The binder covered a lysine-rich surface of a JAB domain-containing protein from Bdellovibrionales, made up of a helical stretch and a neighbouring loop, both bearing aromatic side chains. It was a 116-residue nanobody (VHH) that met this surface with its three complementarity-determining regions (CDRs) and part of its framework. All structures and outcomes described here were computed, and none was tested experimentally.

Target sequence: MSTAVCLSNSQLSFKYFQKYIKNDVEEVWVVALNSHKNPLKTQCIFKGTVDCCILHPRDIFRFAYKENASGIIIAHNHPSQYPQPSKEDVLITKKLKKASYFLNLPLIDHIIISATTYFSFADNGWPKNYSSSSSIKIGL

Starting binder: EVKLVESGGGLVQPGGSLRLSCAASGSSSILYVMGWYRQTPGKQRDLVADIDASGSTNYGDSVKGRFTISRDNTKNTVYLQMNSLKPEDTAVYYCYGEDLRDRRYWGQGTQVTVSS

Predicted structure:
């Protein structure tokens, strides 16, 4: 008896992406999901330092539409083994979250992984423009 | 011109509840983010809760589990259900909005006072 893979929470997504991401250079991977959060296809979209000027929503959503995704999860690694988001990670995440709304293709999560731990934007909060002293982790 | 109009503030006893509402007028498009910040005199505005158009929420640590934010996208209106109120929740509560072009809007504020 077998069960379908379902990426229903960040820990499951982390374990899933560990099979794909190598911890030697920064890579951005995307999984296209069906409506039950089962993987349809998983692909590396970008290799290199995450930068909102280089990593465009177009490349991510072209892949997602090609695969007829009902939603996506994005993962990338920090070779430093420190999974906290950089300022650039926060900026690109905000851009992608807005784009997902416009395109009606949910961004289920964006996770930053290392060999042993991860950070999930869905679990920790999606970035927005204003944040006073209460948002110290994001630091925007 | 976009205007945010708060309602529902007032005086309540500890352990009580209030529901704040904030309606956006003057915009033909949705406000992508809506939410609430609060401020006591001499301090910075702190996030209470916010919610984006897709329904994704954030809560300040001190209100998590007690407050619930929701929105009605067809009315461009955000609501804050505040339960189990404590004296430290006393503050001016400001409605906050952000449109799709990252322009920010603030309401004039509504006083919430929790005291016996």
């Amino acid at each position: 008896m077998s069960t379908a893979v379902c990426l229903s929470n960040s820990q499951l997504s982390f374990k899933y992406f560990q099979k794909y991401i190598k911890n030697d250079v920064e890579e951005v991977w995307v999984v296209a999901l069906n409506s039950h959060k089962n993987p349809l296809k998983t692909q590396c979209i970008f290799k290199g330092t995450v930068d909102c000027c280089i990593l465009h929503p177009r490349d991510i959503f072209r892949f997602a539409y090609k695969e007829n995704a009902s939603g996506i999860i994005i993962a990338h690694n920090h070779p430093s083994q420190y999974p906290q988001p950089s300022k650039e990670d926060v900026l690109i995440t905000k851009k992608l979250k807005k784009a997902s709304y416009f395109l009606n293709l949910p961004l289920i999560d964006h996770i930053i992984i290392s060999a042993t731990t991860y950070f999930s934007f869905a679990d920790n909060g999606w970035p927005k423009n204003y944040s006073s002293s209460s948002s110290i982790k994001i630091g925007l | 011109e976009v205007k945010l109009v708060e309602s529902g503030g007032g005086l309540v006893q500890p352990g009580g509840s209030l529901r704040l509402s904030c309606a956006a007028s003057g915009s033909s498009s949705i406000l992508y983010v809506m939410g609430w910040y609060r401020q006591t005199p001499g301090k910075q505005r702190d996030l209470v809760a916010d919610i984006d158009a897709s329904g994704s929420t954030n809560y300040g640590d001190s209100v998590k589990g007690r407050f619930t934010i929701s929105r009605d996208n067809t009315k461009n209106t955000v609501y804050l259900q505040m339960n189990s109120l404590k004296p430290e929740d006393t503050a001016v509560y400001y409605c906050y909005g952000e449109d799709l072009r990252d322009r920010r809007y603030w309401g004039q504020g509504t006083q919430v006072t929790v005291s016996s």

Numbering is sequential along each chain and follows no antibody scheme. Residues belong to the binder unless marked as the target's. Each variant was made from, and compared with, the best design so far, called the incumbent.

## Variant 1: S29→I and Y32→L

Together, the CDR1 edits S29→I and Y32→L made the binder inferior to the starting design in predicted binding. S29 had made no stable contact, whereas Y32 had rested against target K98 and Y101 on the helix. The variant could not be placed reliably on the target. Loss of the ring was a plausible cause, but the effects of the two edits could not be separated.

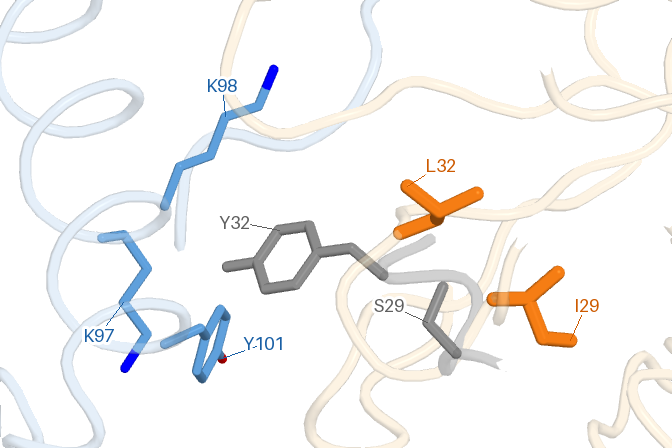
The Y32→L and S29→I edits near target K97, K98 and Y101, with old side chains in gray, new ones in orange and target residues in blue. The close-ups each come from a single predicted structure, whose polar contacts are dashed; the text goes by what most predictions agree on, which may be fewer bonds.

## Variant 2: Y32→D

In the Y32→D variant, predicted recognition of the target was poorer, and the starting design remained the incumbent. Again no reliable pose emerged. Although aspartate could in principle pair with the helix lysines, it probably could not replace the broad surface that the ring had laid against target K98 and Y101.

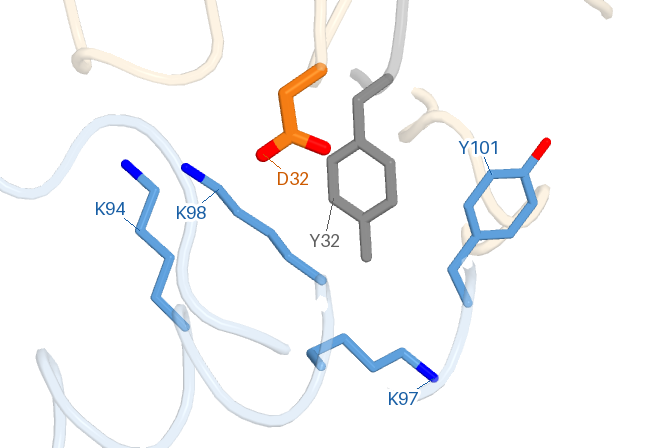
Y32→D with target K94, K97, K98 and Y101.

## Variant 3: Y96→L

Modeling suggested that, upon Y96→L in CDR3, the binder gained affinity, and this variant became the incumbent. Y96 had packed against target Y130 and hydrogen-bonded to its backbone, while leucine only grazed target N129. The pose shifted, and Y32 gained a hydrogen bond to the backbone of target K97. The smaller side chain may have allowed a better overall fit despite the local losses.

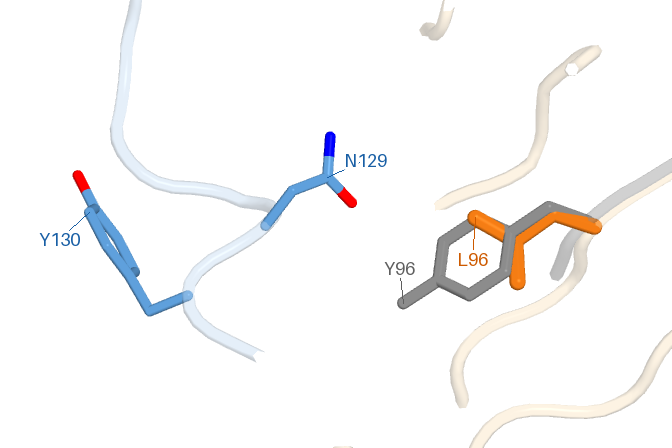
Y96→L beside target N129 and Y130.

## Variant 4: Y32→F

The modelled grip on the target tightened with Y32→F, and the edit was kept. Phenylalanine preserved the packing against target K98 and Y101 but gave up the hydrogen bond to the backbone of target K97. The nonpolar ring thus appeared to matter more than the hydroxyl.

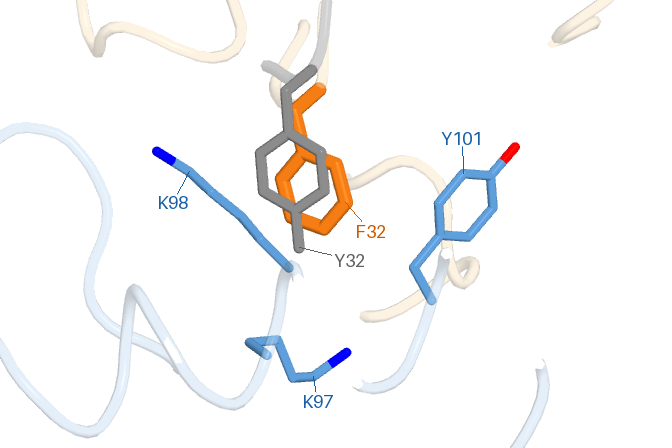
Y32→F with target K97, K98 and Y101.

## Variant 5: I30→A

In terms of predicted binding, I30→A in CDR1 left the binder inferior to the incumbent. Isoleucine had leaned on target Y101, whereas alanine made no lasting contact, and the pose moved. A methyl group was probably too short to reach the ring.

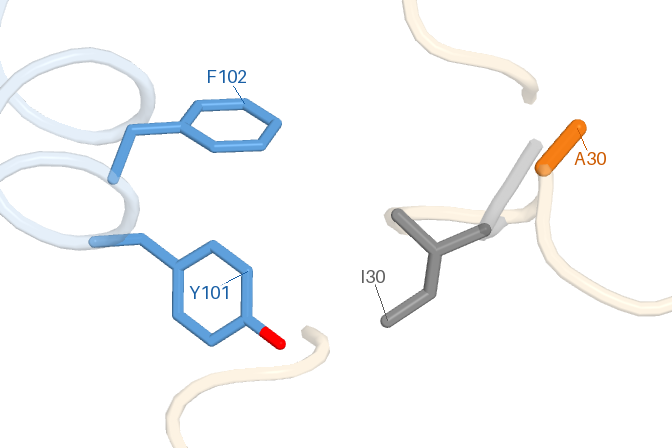
I30→A near target Y101 and F102.

## Variant 6: R104→I

With R104→I in CDR3, computed recognition of the target was better, and the edit was carried forward. Arginine had contacted target N129, while isoleucine reached both target N129 and Y130. In the shifted pose, Y37 and L96 also packed against that tyrosine. This nonpolar cluster apparently outweighed two costs: N58 lost its hydrogen bond to the backbone of target W126, and K64 approached the like-charged target K137.

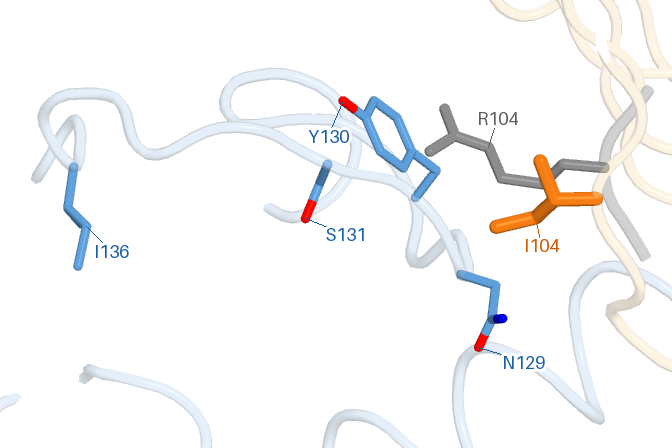
R104→I with target N129, Y130, S131 and I136.

## Variant 7: F32→W and V33→L

Upon F32→W and V33→L in CDR1, the binder was predicted to gain affinity, and both edits entered the incumbent. Tryptophan lay against target K97, K98 and Y101, as phenylalanine by then did, and leucine packed against target K128, which valine had only brushed. D102 gained a hydrogen bond to target N129, while D50 stopped packing against target K128 but kept its salt bridge. Either larger side chain may have filled the interface better, and neither was tested alone.

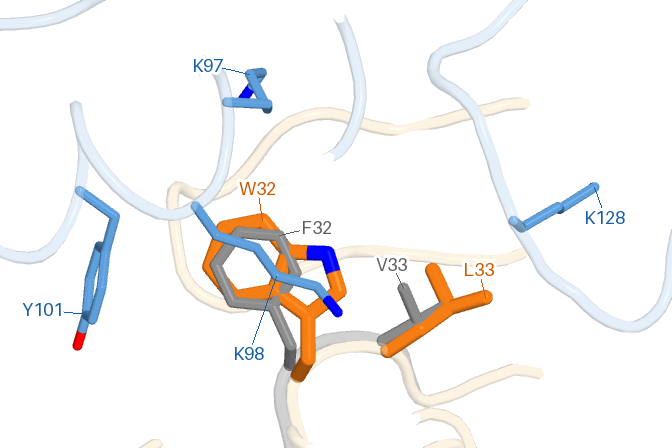
F32→W and V33→L with target K97, K98, Y101 and K128.

## Variant 8: D99→M

The predicted grip of the D99→M variant loosened greatly. This CDR3 aspartate had made only marginal contact with target K98, yet with methionine no dependable pose was found. The contacts did not explain so large a loss.

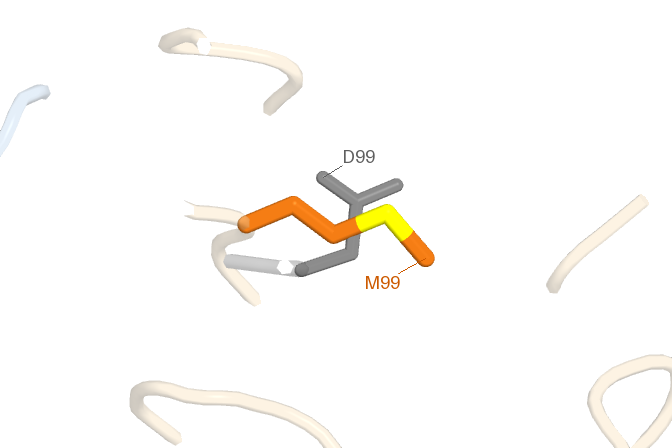
D99→M, with the variant laid onto the earlier design's pose and no target residue close enough to be drawn.

## Variant 9: D99→V

D99→V made the binder far inferior to the incumbent in computed binding. Valine, like methionine, left the binder without a reliable placement. Since aspartate had hardly touched the target, a hydrophobic residue here may have acted indirectly, by disturbing the shape of CDR3.

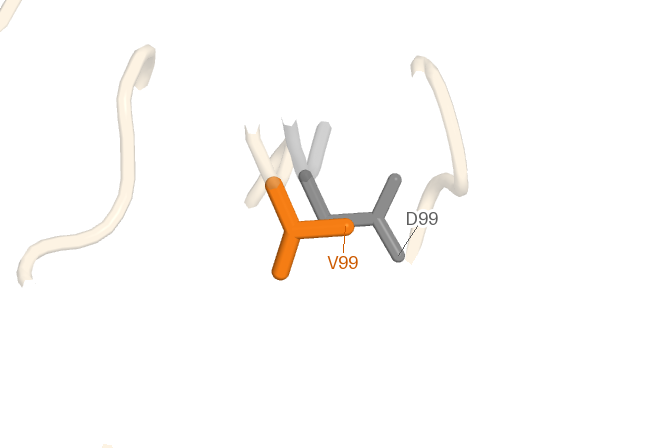
D99→V, with no target residue near enough to be drawn.

## Variant 10: I30→V and D102→N

In the variant carrying I30→V in CDR1 and D102→N in CDR3, predicted recognition was much poorer. Position 30 only skimmed target Y101 before and after. N102 hydrogen-bonded to target K98 and N129 but lacked the salt bridges of D102 to target K94 and K98. E98 also lost its packing against target K128 and its bond to the backbone of target Y130. The missing charge was a plausible cause, though neither edit was isolated.

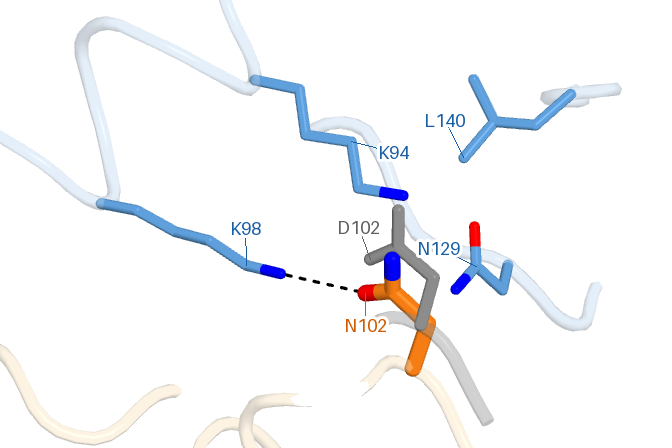
D102→N with target K94, K98, N129 and L140.

## Variant 11: S56→M

Modeling suggested that S56→M in CDR2 cost the binder much of its affinity. Serine had hydrogen-bonded to target K97, whereas methionine merely grazed target W126. The D52 salt bridge and S54 hydrogen bond to target K97 disappeared too, as did the packing of E98 against target K128. A long nonpolar side chain seemed to disrupt the whole polar cluster around the helix lysine.

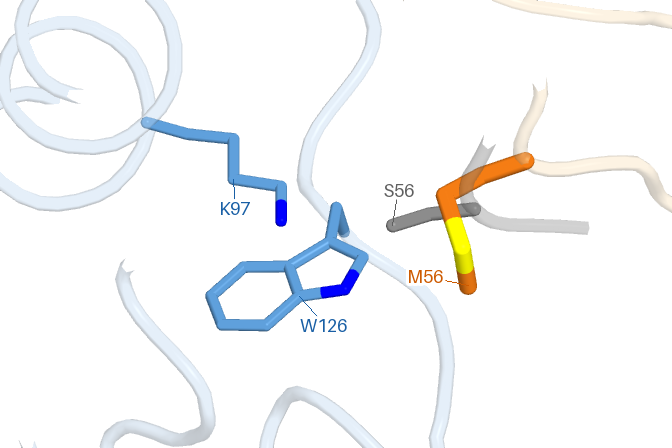
S56→M near target K97 and W126.

## Variant 12: L100→S

With L100→S in CDR3, the modelled grip loosened sharply. Serine still touched target F102, but offered that ring far less nonpolar surface than leucine. E98 lost its contacts with target K128 and the target Y130 backbone, and I104 no longer packed against that tyrosine, suggesting that leucine had helped seat the rest of CDR3.

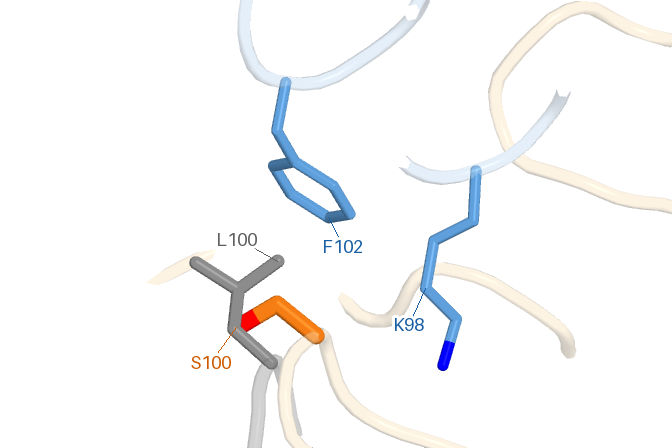
L100→S with target K98 and F102.

## Variant 13: L96→F

In predicted binding, L96→F made the binder inferior to the incumbent. Leucine had packed against target Y130, but phenylalanine found no consistent partner, and D102 lost its hydrogen bond to target N129. Leucine had now outperformed both tyrosine and phenylalanine, so this position seemed to suit a smaller aliphatic side chain better than a ring.

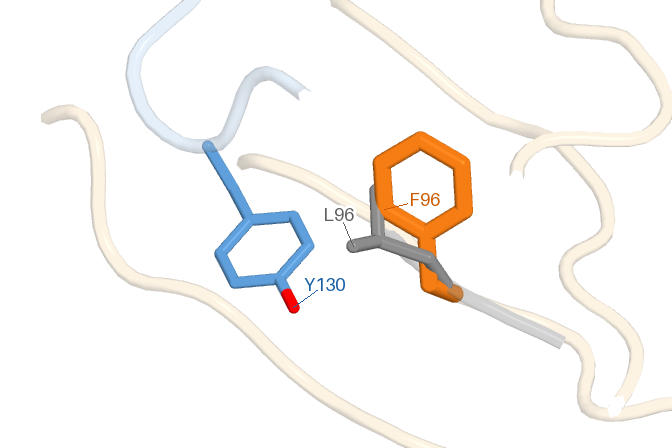
L96→F beside target Y130.

## Variant 14: D50→L

Computed recognition of the target was far poorer with D50→L in CDR2. Leucine packed against target K128 but could not form aspartate's salt bridge, probably leaving the lysine's charge poorly compensated. As the pose shifted, Y37 and L96 lost their packing against target Y130, as did E98 against target K128. New contacts, I30 with target F102 and an E98 salt bridge to target K94, did not make up the difference.

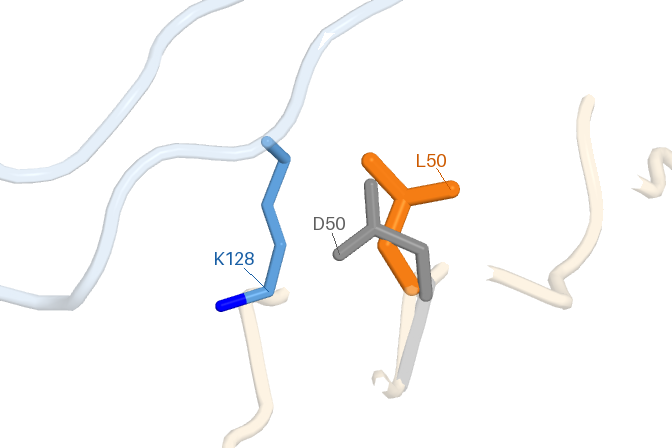
D50→L and target K128, with the old binder laid onto the new pose.

## Variant 15: D99→S

Upon D99→S, the binder roughly retained its modelled affinity, and the incumbent stayed unchanged. Serine, like aspartate, only brushed target K98. The charge therefore seemed dispensable, and the contrast with methionine and valine pointed to a preference for a small polar residue.

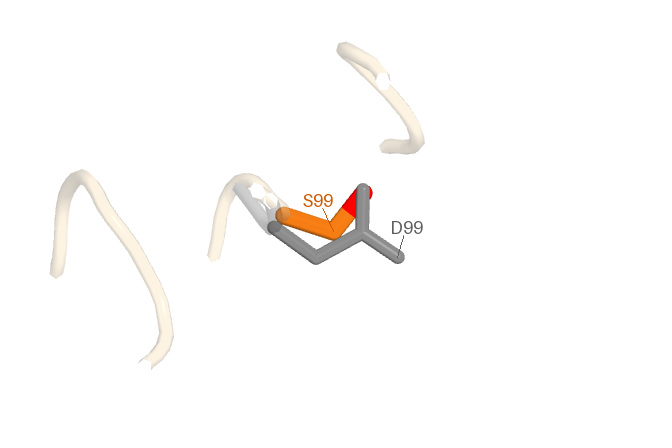
D99→S, with no target residue within drawing distance.

## Variant 16: W32→E

The W32→E variant had a much looser predicted grip on the target. Tryptophan had spanned target K97, K98 and Y101, of which glutamate reached only K98, and E98 also lost its packing against target K128. As with aspartate earlier, a negative charge appeared to be no substitute for a broad ring.

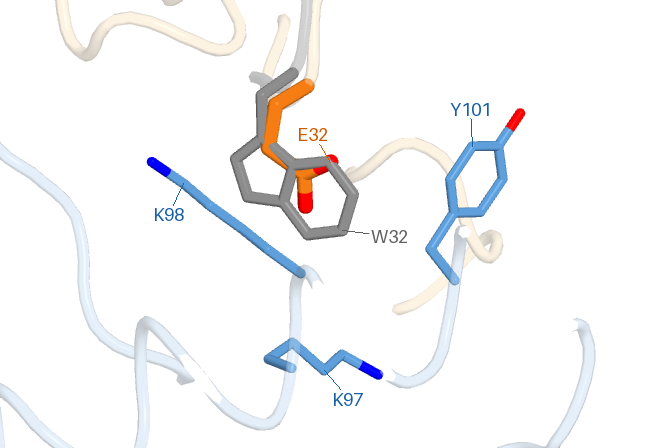
W32→E with target K97, K98 and Y101.

## Variant 17: S56→P and E98→D

S56→P in CDR2 and E98→D in CDR3 together left the binder far inferior in predicted binding. S56 had hydrogen-bonded to target K97, and E98 to the backbone of target N129 and Y130, but the variant gave no trustworthy pose. Proline lacks the hydroxyl and constrains the backbone, while aspartate has a shorter reach than glutamate, so either or both could have been responsible.

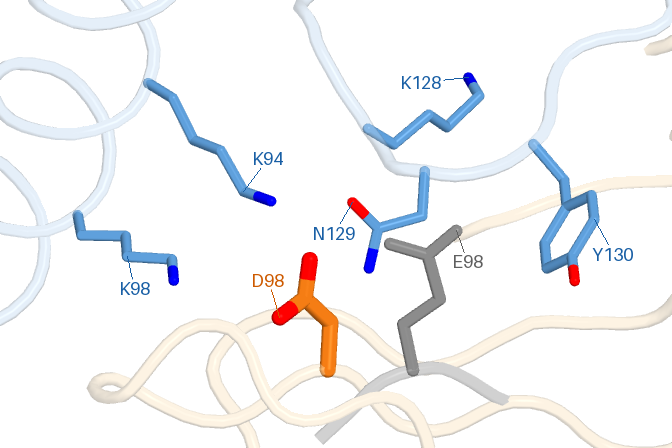
E98→D with target K94, K98, K128, N129 and Y130.

## Variant 18: W32→H

In the W32→H variant, predicted recognition was much poorer. Tryptophan had covered target K97, K98 and Y101, whereas with histidine the binder could not be positioned with confidence. Although aromatic, histidine was probably too small and polar for this patch.

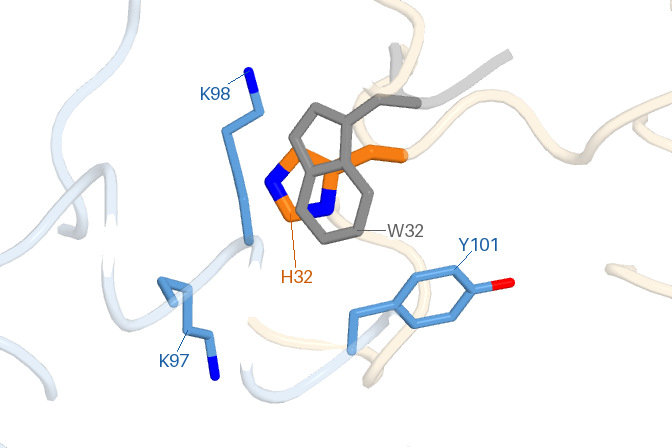
W32→H with target K97, K98 and Y101.

## The best design and what the target favored

The best design was variant 7, which carried Y32→W, V33→L, Y96→L and R104→I relative to the start. It was predicted to bind far better than the starting design, and its interface was modelled with confidence.

Final binder: EVKLVESGGGLVQPGGSLRLSCAASGSSSILWLMGWYRQTPGKQRDLVADIDASGSTNYGDSVKGRFTISRDNTKNTVYLQMNSLKPEDTAVYYCLGEDLRDRIYWGQGTQVTVSS

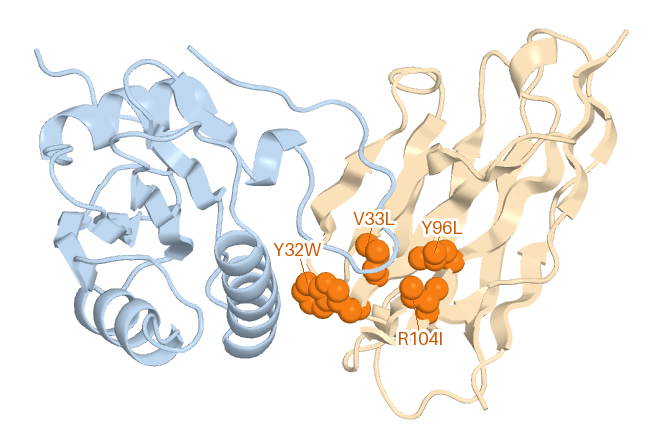
The whole final complex, with the target in pale blue, the binder in pale orange and side chains that differ from the start as orange spheres.

The predictions favored nonpolar cover for the target's aromatic residues. On the helix, this meant a large hydrophobic ring at binder position 32, against target Y101 and the adjacent lysines, and leucine at 100 against target F102. On the loop, it meant aliphatic residues at 96 and 104, which joined framework Y37 and W106 around target Y130.

They also favored acidic or small polar partners for the target's lysines: D102 for target K94 and K98, D52 with S54 and S56 for target K97, and D50, with L33 alongside, for target K128. E98 held the backbone of the target loop, and position 99 did best when small and polar.

The changes to avoid, by these predictions, were small or charged residues at 32, alanine at 30, rings at 96, serine at 100, and hydrophobic replacements at 50, 56 or 99. Neutralizing D102 and shortening E98 also looked risky, although each was tried only alongside another edit.